# Mutating a nanobody against an *Aureimonas* peptidase-domain protein

The target was a peptidase S24/S26A/S26B/S26C domain-containing protein from *Aureimonas* sp. Leaf324.

Target sequence: MVLIPLLDVQPSAGAGTIVEAEPVVGRVAFDAAWLRARSITPHAAKVLTARGDSMEPTIRSGDTLIIDTAIDQAVDNGIYVLVYGDALLVKRLRIKLDRTVVITSDNKDAGFEETVTPDQLDILRIAGRVMWYGRMI

Starting nanobody, numbered sequentially: QVQLQESGGGLVQPGGSLRLSCAASGSISNIVVMGWYRQVPGKERELVATISNGGDTLFADSARGRFTISRGNAKNTVYLQMNNLKPEDTAVYYCWSFQIGGRISETWGQGTQVTVSS

Here is the predicted structure of the unmutated complex.
Amino acid sequence: MVLIPLLDVQPSAGAGTIVEAEPVVGRVAFDAAWLRARSITPHAAKVLTARGDSMEPTIRSGDTLIIDTAIDQAVDNGIYVLVYGDALLVKRLRIKLDRTVVITSDNKDAGFEETVTPDQLDILRIAGRVMWYGRMI
Amino acid sequence: QVQLQESGGGLVQPGGSLRLSCAASGSISNIVVMGWYRQVPGKERELVATISNGGDTLFADSARGRFTISRGNAKNTVYLQMNNLKPEDTAVYYCWSFQIGGRISETWGQGTQVTVSS
Repeated sequence: MVLIPLLDVQPSAGAGTIVEAEPVVGRVAFDAAWLRARSITPHAAKVLTARGDSMEPTIRSGDTLIIDTAIDQAVDNGIYVLVYGDALLVKRLRIKLDRTVVITSDNKDAGFEETVTPDQLDILRIAGRVMWYGRMI
Repeated sequence: QVQLQESGGGLVQPGGSLRLSCAASGSISNIVVMGWYRQVPGKERELVATISNGGDTLFADSARGRFTISRGNAKNTVYLQMNNLKPEDTAVYYCWSFQIGGRISETWGQGTQVTVSS
């Protein structure tokens, strides 16, 4: 069993809304083999609660997210936790042919799209990849 | 931290063929796209072909139909098979990778010269 830190931060879903990072407020136990079977690095995993609607219908407000901060299984068109200023944002990243990165919200009504050029890549930090979500019923 | 090592360049007559290889090492699980760009002196680097880790490919118009791109099995190696080469294909060919880790980054190889000359 591995104790996964629960972070006191809810990633913003709005059009660039800023949410400050918070300290660890708890831990959630997961079987390490269960995490590895899902390509989640157990010692680099974190748990977050999603807030807002920008990633609907993929991720809904209140969903529990497991993120992998080691990012051992990177994918194009994946969902990542971005550090943008002092906020954490949950967004989709696509790599384009002109070597730009397009950051989008899955909720078309949210309208967020940002393009990062190769010379600006250093300003974009990735806190982790969203590997799993759970939803209360 | 991805490192790229290229091989397979050289001199070839028009109509000939070459196969370029690029081997990636380091944080290879972070790589999402690999491919090839080329540069003629005095010009910008231009796309030749790319392949995603899901197998999706893309080619520049000048390469379509003559070049193929493929990936090796577990080694994160990319191959560019170049057929029916023309003098216009003379350039330095650079392997390129794009990776997503704690930062988004790209990596370039050192380049390999391809010369098509009669």

All structures and outcomes here were computed, and no affinity was measured.

## Round 1: V32F/G101L

In the binder's CDR1, V32 lay against the target's A74, V75 and I95, while G101 in CDR3 only grazed I71 and I126. The double mutant ranked about level with the starting design, which remained the incumbent.

F32 kept A74 and I95 but exchanged V75 for D76, and L101 found no lasting partner. Contacts with target L97 and D98 appeared elsewhere as others faded, so gains and losses may have cancelled.

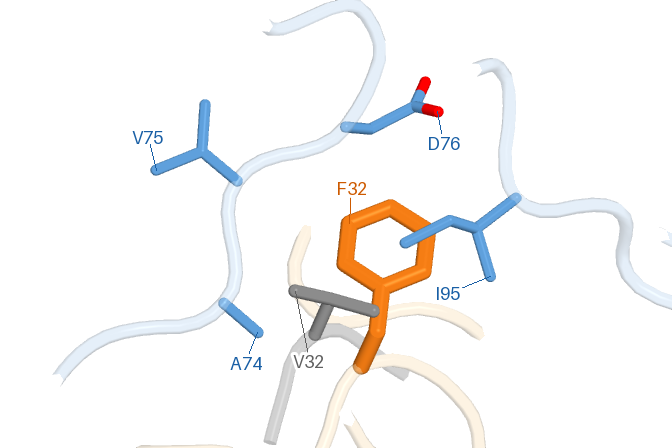
V32F beside target A74, V75, D76 and I95, with the old side chain gray, the new one orange and target residues blue. The close-ups each come from a single predicted structure, whose polar contacts are dashed; the text counts only contacts that most of the models share.

## Round 2: L58Q

Binder L58, in CDR2, rested on L97 in a target loop. Predicted affinity decreased sharply with glutamine, and the mutation was dropped.

No reliable binding pose emerged. A polar amide was probably a poor substitute for the hydrophobic contact between two leucines.

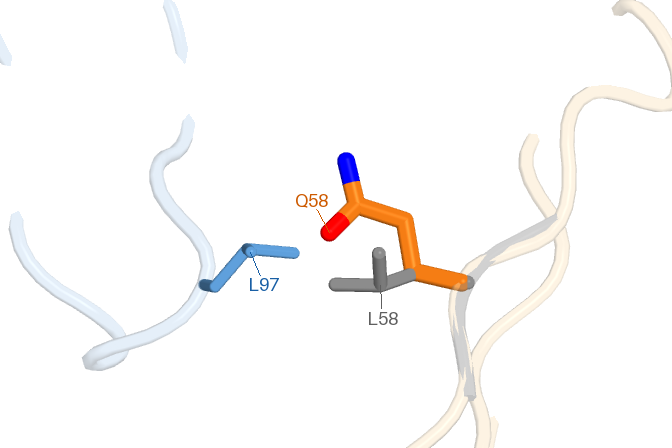
L58Q near target L97, overlaid on the earlier pose.

## Round 3: T50D/I104Y

T50 in CDR2 had no consistent target contact, whereas I104 in CDR3 sat among the target's V101, L121, L124 and I126. The pair came out far behind in the prediction and was discarded.

The complex could not be modelled with confidence. Tyrosine may have crowded the nonpolar patch, or aspartate may have brought an unsatisfied charge to the interface.

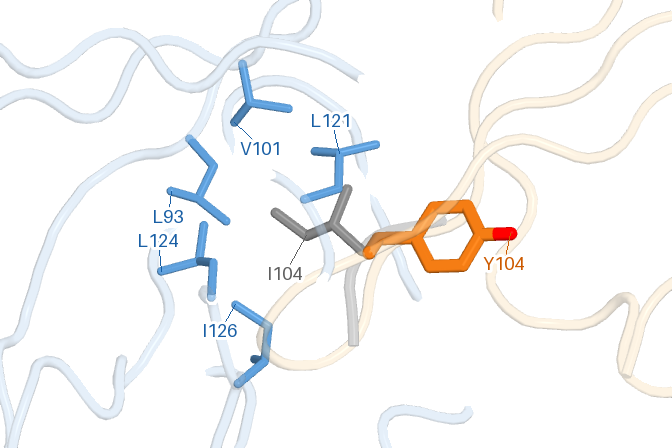
I104Y overlaid on the earlier pose, with target L93, V101, L121, L124 and I126.

## Round 4: L58W/I104H

These mutations replaced the binder's leucine on target L97 and its isoleucine on the patch around V101. They were predicted to destabilize the complex severely, leaving the incumbent in place.

The pose was again uncertain. Both positions had traded an aliphatic side chain for a rigid ring, and either could have fitted badly.

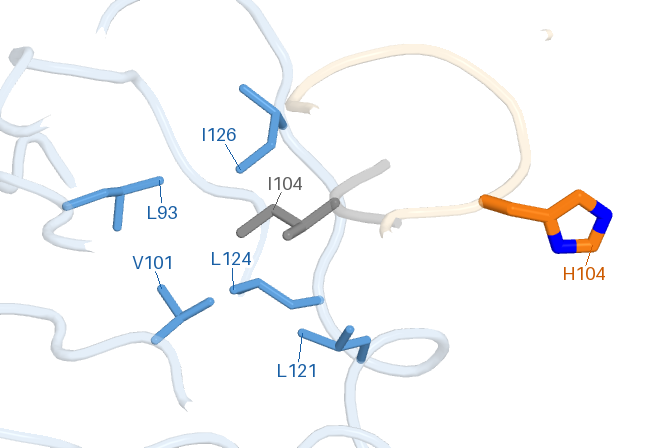
I104H near target V101, L121, L124 and I126, overlaid on the earlier pose.

## Round 5: F98L/I100L

Within CDR3, F98 touched the target's I95, V101 and L121, and I100 touched Y80 and I126. Two leucines left the ranking essentially unchanged and were not adopted.

L98 only brushed I95 and V101, but L100 added A74 and I95 to its partners. Broader packing at one position may have offset thinner packing at the other.

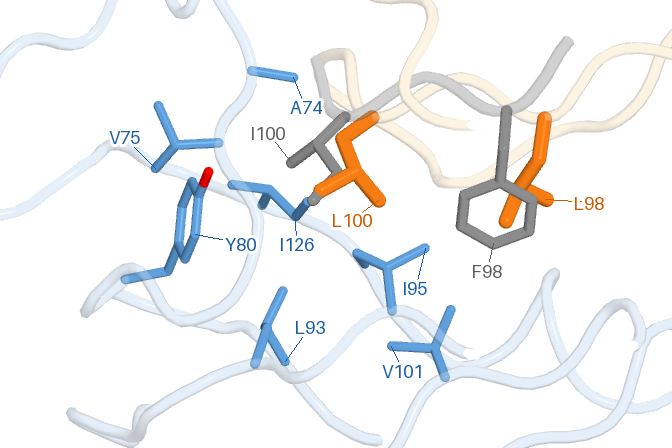
F98L and I100L among target A74, Y80, I95, V101 and I126.

## Round 6: E106I

E106 in CDR3 lay along the target's R99 and formed a salt bridge with it. Isoleucine brought a large predicted loss, so glutamate stayed.

No convincing pose remained. Isoleucine could offer nonpolar surface but could not pair with arginine's positive charge, suggesting that the salt bridge mattered.

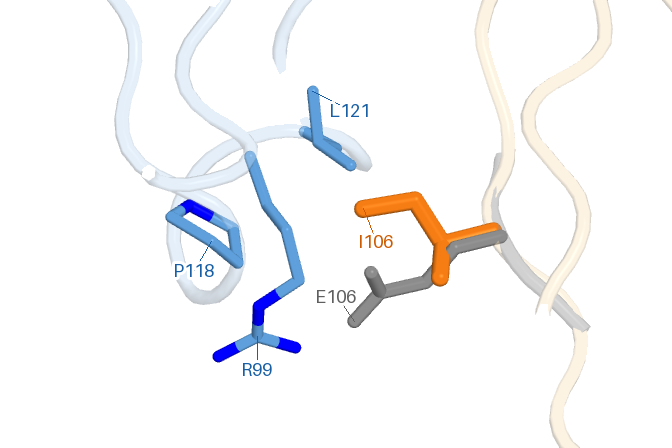
E106I overlaid on the earlier pose, with target R99, P118 and L121.

## Round 7: L58P

This round returned to the CDR2 leucine resting on target L97. The proline variant ranked far lower and was set aside.

Its placement on the target was unresolved. Proline has less reach and constrains the backbone. Together with the glutamine result, this suggested that both leucine's shape and its hydrophobicity suited the site.

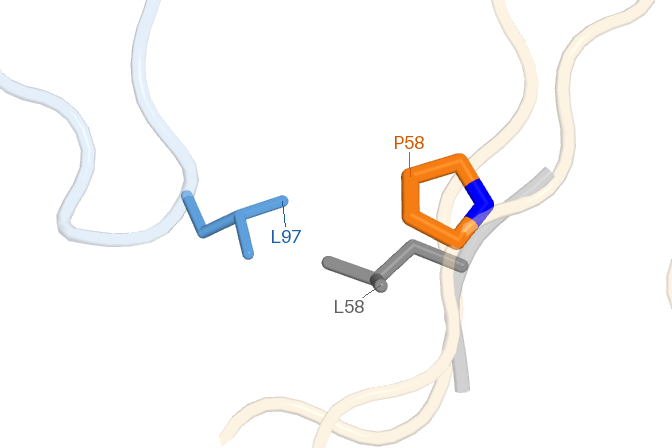
L58P and target L97, overlaid on the earlier pose.

## Round 8: F98N/I104N

Binder F98 and I104 shared the target's V101 and L121, with F98 also reaching I95 and I104 reaching L124 and I126. With asparagine at both, predicted affinity fell steeply, and the incumbent stood.

There was no dependable pose to inspect. Small amides would probably cover this greasy surface poorly and lack hydrogen-bond partners there, though neither mutation could be blamed individually.

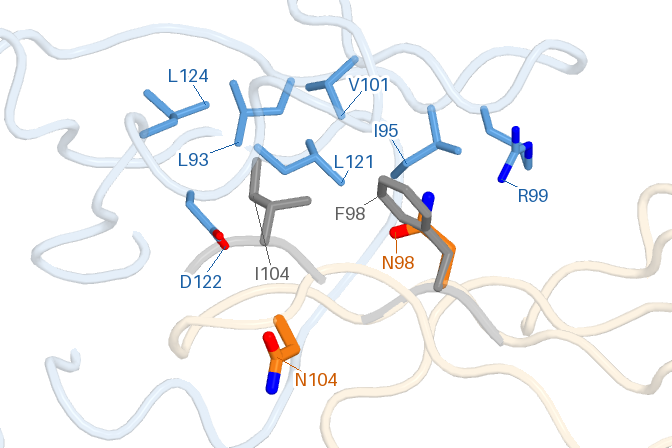
F98N and I104N overlaid on the earlier pose, near target I95, V101, L121 and L124.

## Round 9: S105P

S105 in CDR3 made only glancing contact with L121, in a target helix. Proline was predicted to destabilize the complex greatly and was not kept.

The prediction gave no clear pose, and so slight a contact could hardly explain the loss. Proline may instead have distorted the backbone that positioned the neighboring I104 and E106.

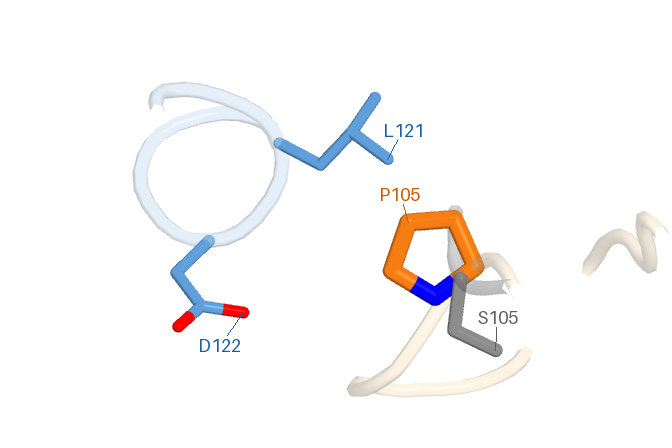
S105P beside target L121 and D122, overlaid on the earlier pose.

## Round 10: I104V

Here the CDR3 isoleucine contacting target V101, L121, L124 and I126 was shortened by one carbon. The prediction hardly moved, and the incumbent retained I104.

Valine kept the same partners. A branched, nonpolar side chain apparently served this patch even when slightly smaller.

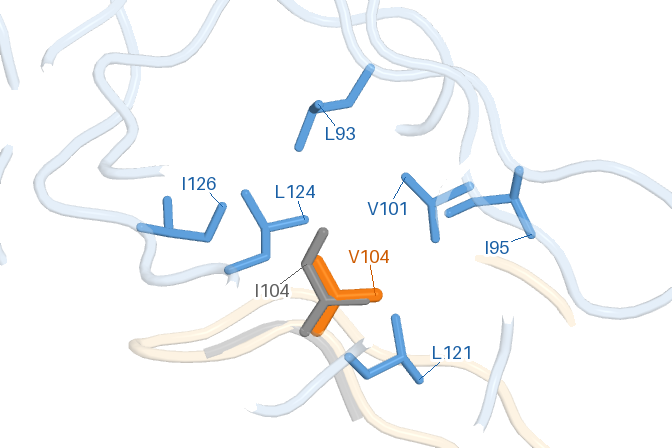
I104V among target I95, V101, L121, L124 and I126.

## Round 11: S52N

S52 in CDR2 had no regular partner on the target. Asparagine produced a clear predicted gain, and this variant became the incumbent.

N52 reached target L97. Binder V33 also met L97, T50 hydrogen-bonded to its backbone, and L58 added D98, while N53 lost its hydrogen bond to the backbone of A74. Those surrounding shifts had also occurred in rounds 1 and 5 without benefit, making N52's own contact the likelier explanation.

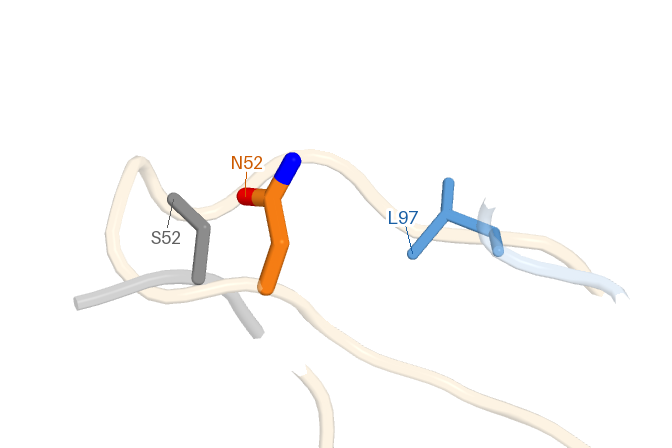
S52N next to target L97.

## Round 12: F98M/G102L

In the S52N incumbent, binder F98 touched target I95, R99, V101 and L121, and G102 made a backbone-to-backbone hydrogen bond with I126. The double mutant came out ahead in the prediction, and both mutations were carried forward.

M98 retained only I95 and R99, L102 preserved the backbone bond, and binder I104 gained I95. Flexible methionine may have let CDR3 settle more comfortably, but the contacts offered no clear explanation, and this round could not separate the mutations.

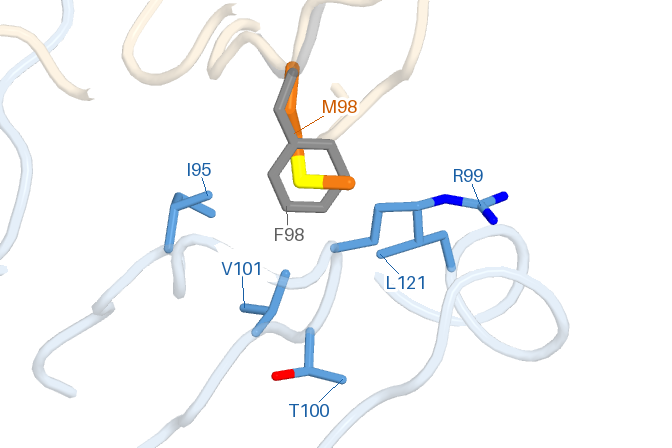
F98M with target I95, R99, V101 and L121.

## Round 13: V33Q/I104F

V33 in CDR1 lay on the target's I95 and L97, while I104 now contacted I95, V101, L121 and I126. This variant ranked far below the incumbent and was discarded.

Yet Q33 added hydrogen bonds to the backbone of I95 and K96, and F104 extended to L93 and L124. The added contacts did not account for the loss. Burying an amide or accommodating a ring may have been costly. Every variant with a ring at 104 had fared badly, though always alongside another mutation.

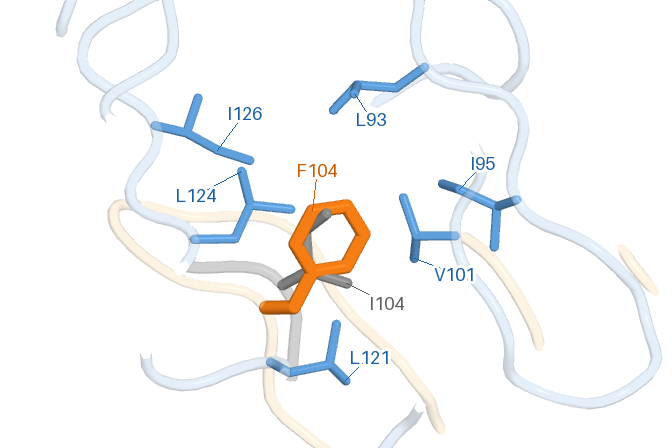
I104F among target L93, I95, V101, L121, L124 and I126.

## Round 14: I28V/L102G

I28 in CDR1 made no sustained target contact, and L102 in CDR3 bonded to target I126 through its backbone. Predicted affinity was about the same, so the incumbent was retained.

V28 likewise stayed unengaged, and G102 kept the hydrogen bond. Neither side chain appeared to contribute much.

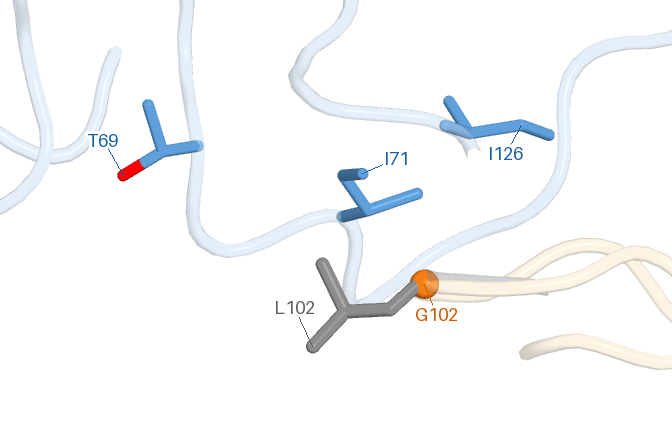
L102G near target T69, I71 and I126.

## Round 15: N53D

N53 in CDR2, once hydrogen-bonded to the backbone of target A74, had no steady partner in the incumbent. Aspartate was neutral in the prediction and was not adopted.

D53 also stayed clear of the target, although binder V32 picked up V75. The new charge probably faced solvent.

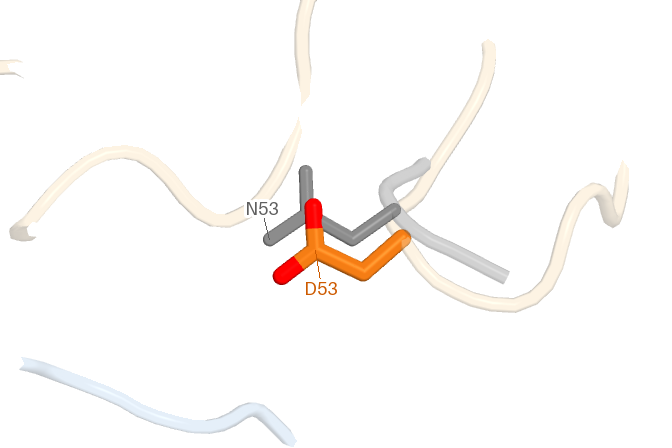
Close-up of N53D, with no target residue near enough to be drawn.

## Round 16: L102G

Binder L102, linked to target I126 by a backbone hydrogen bond, was reverted on its own. The variant ranked alongside the incumbent, which kept its place.

The bond survived, as expected of an interaction between main-chain atoms. With leucine apparently dispensable, F98M was the likely source of the predicted gain in round 12.

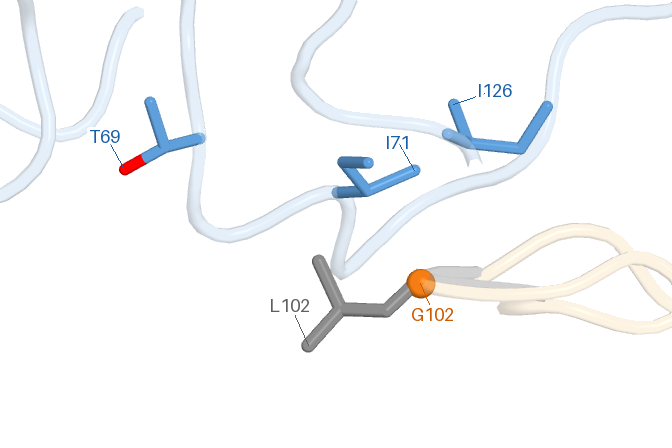
L102G with target T69, I71 and I126.

## What the target wants from a binder

The best design carried S52N/F98M/G102L. It had a confidently modelled interface and ranked far higher than the starting nanobody.

Final sequence: QVQLQESGGGLVQPGGSLRLSCAASGSISNIVVMGWYRQVPGKERELVATINNGGDTLFADSARGRFTISRGNAKNTVYLQMNNLKPEDTAVYYCWSMQIGLRISETWGQGTQVTVSS

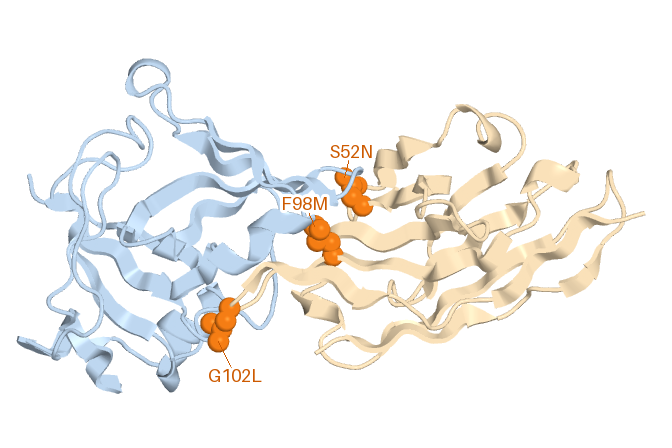
The whole final complex, with the target pale blue, the binder pale orange and side chains that differ from the start as orange spheres.

The predictions favored aliphatic side chains on the target's hydrophobic patch of I95, V101, L121 and I126. Isoleucine or valine suited binder position 104, methionine was preferred at 98, and I100 covered the adjoining A74, Y80 and I95. At 102, the backbone bond to I126 seemed to matter more than the side chain.

Around target L97, they favored leucine at binder position 58 and asparagine at 52, supported by V33 and a hydrogen bond from T50. Target R99 was best served by keeping the charge of binder E106, with Y37, W96, M98 and W108 packed around the arginine.

The predictions argued against glutamine or proline at 58, proline at 105 and loss of the salt bridge at 106. Rings or polar groups at 104 also looked unfavorable, although that evidence came only from double mutants. A close chemical and steric match appeared to count for more than additional contacts.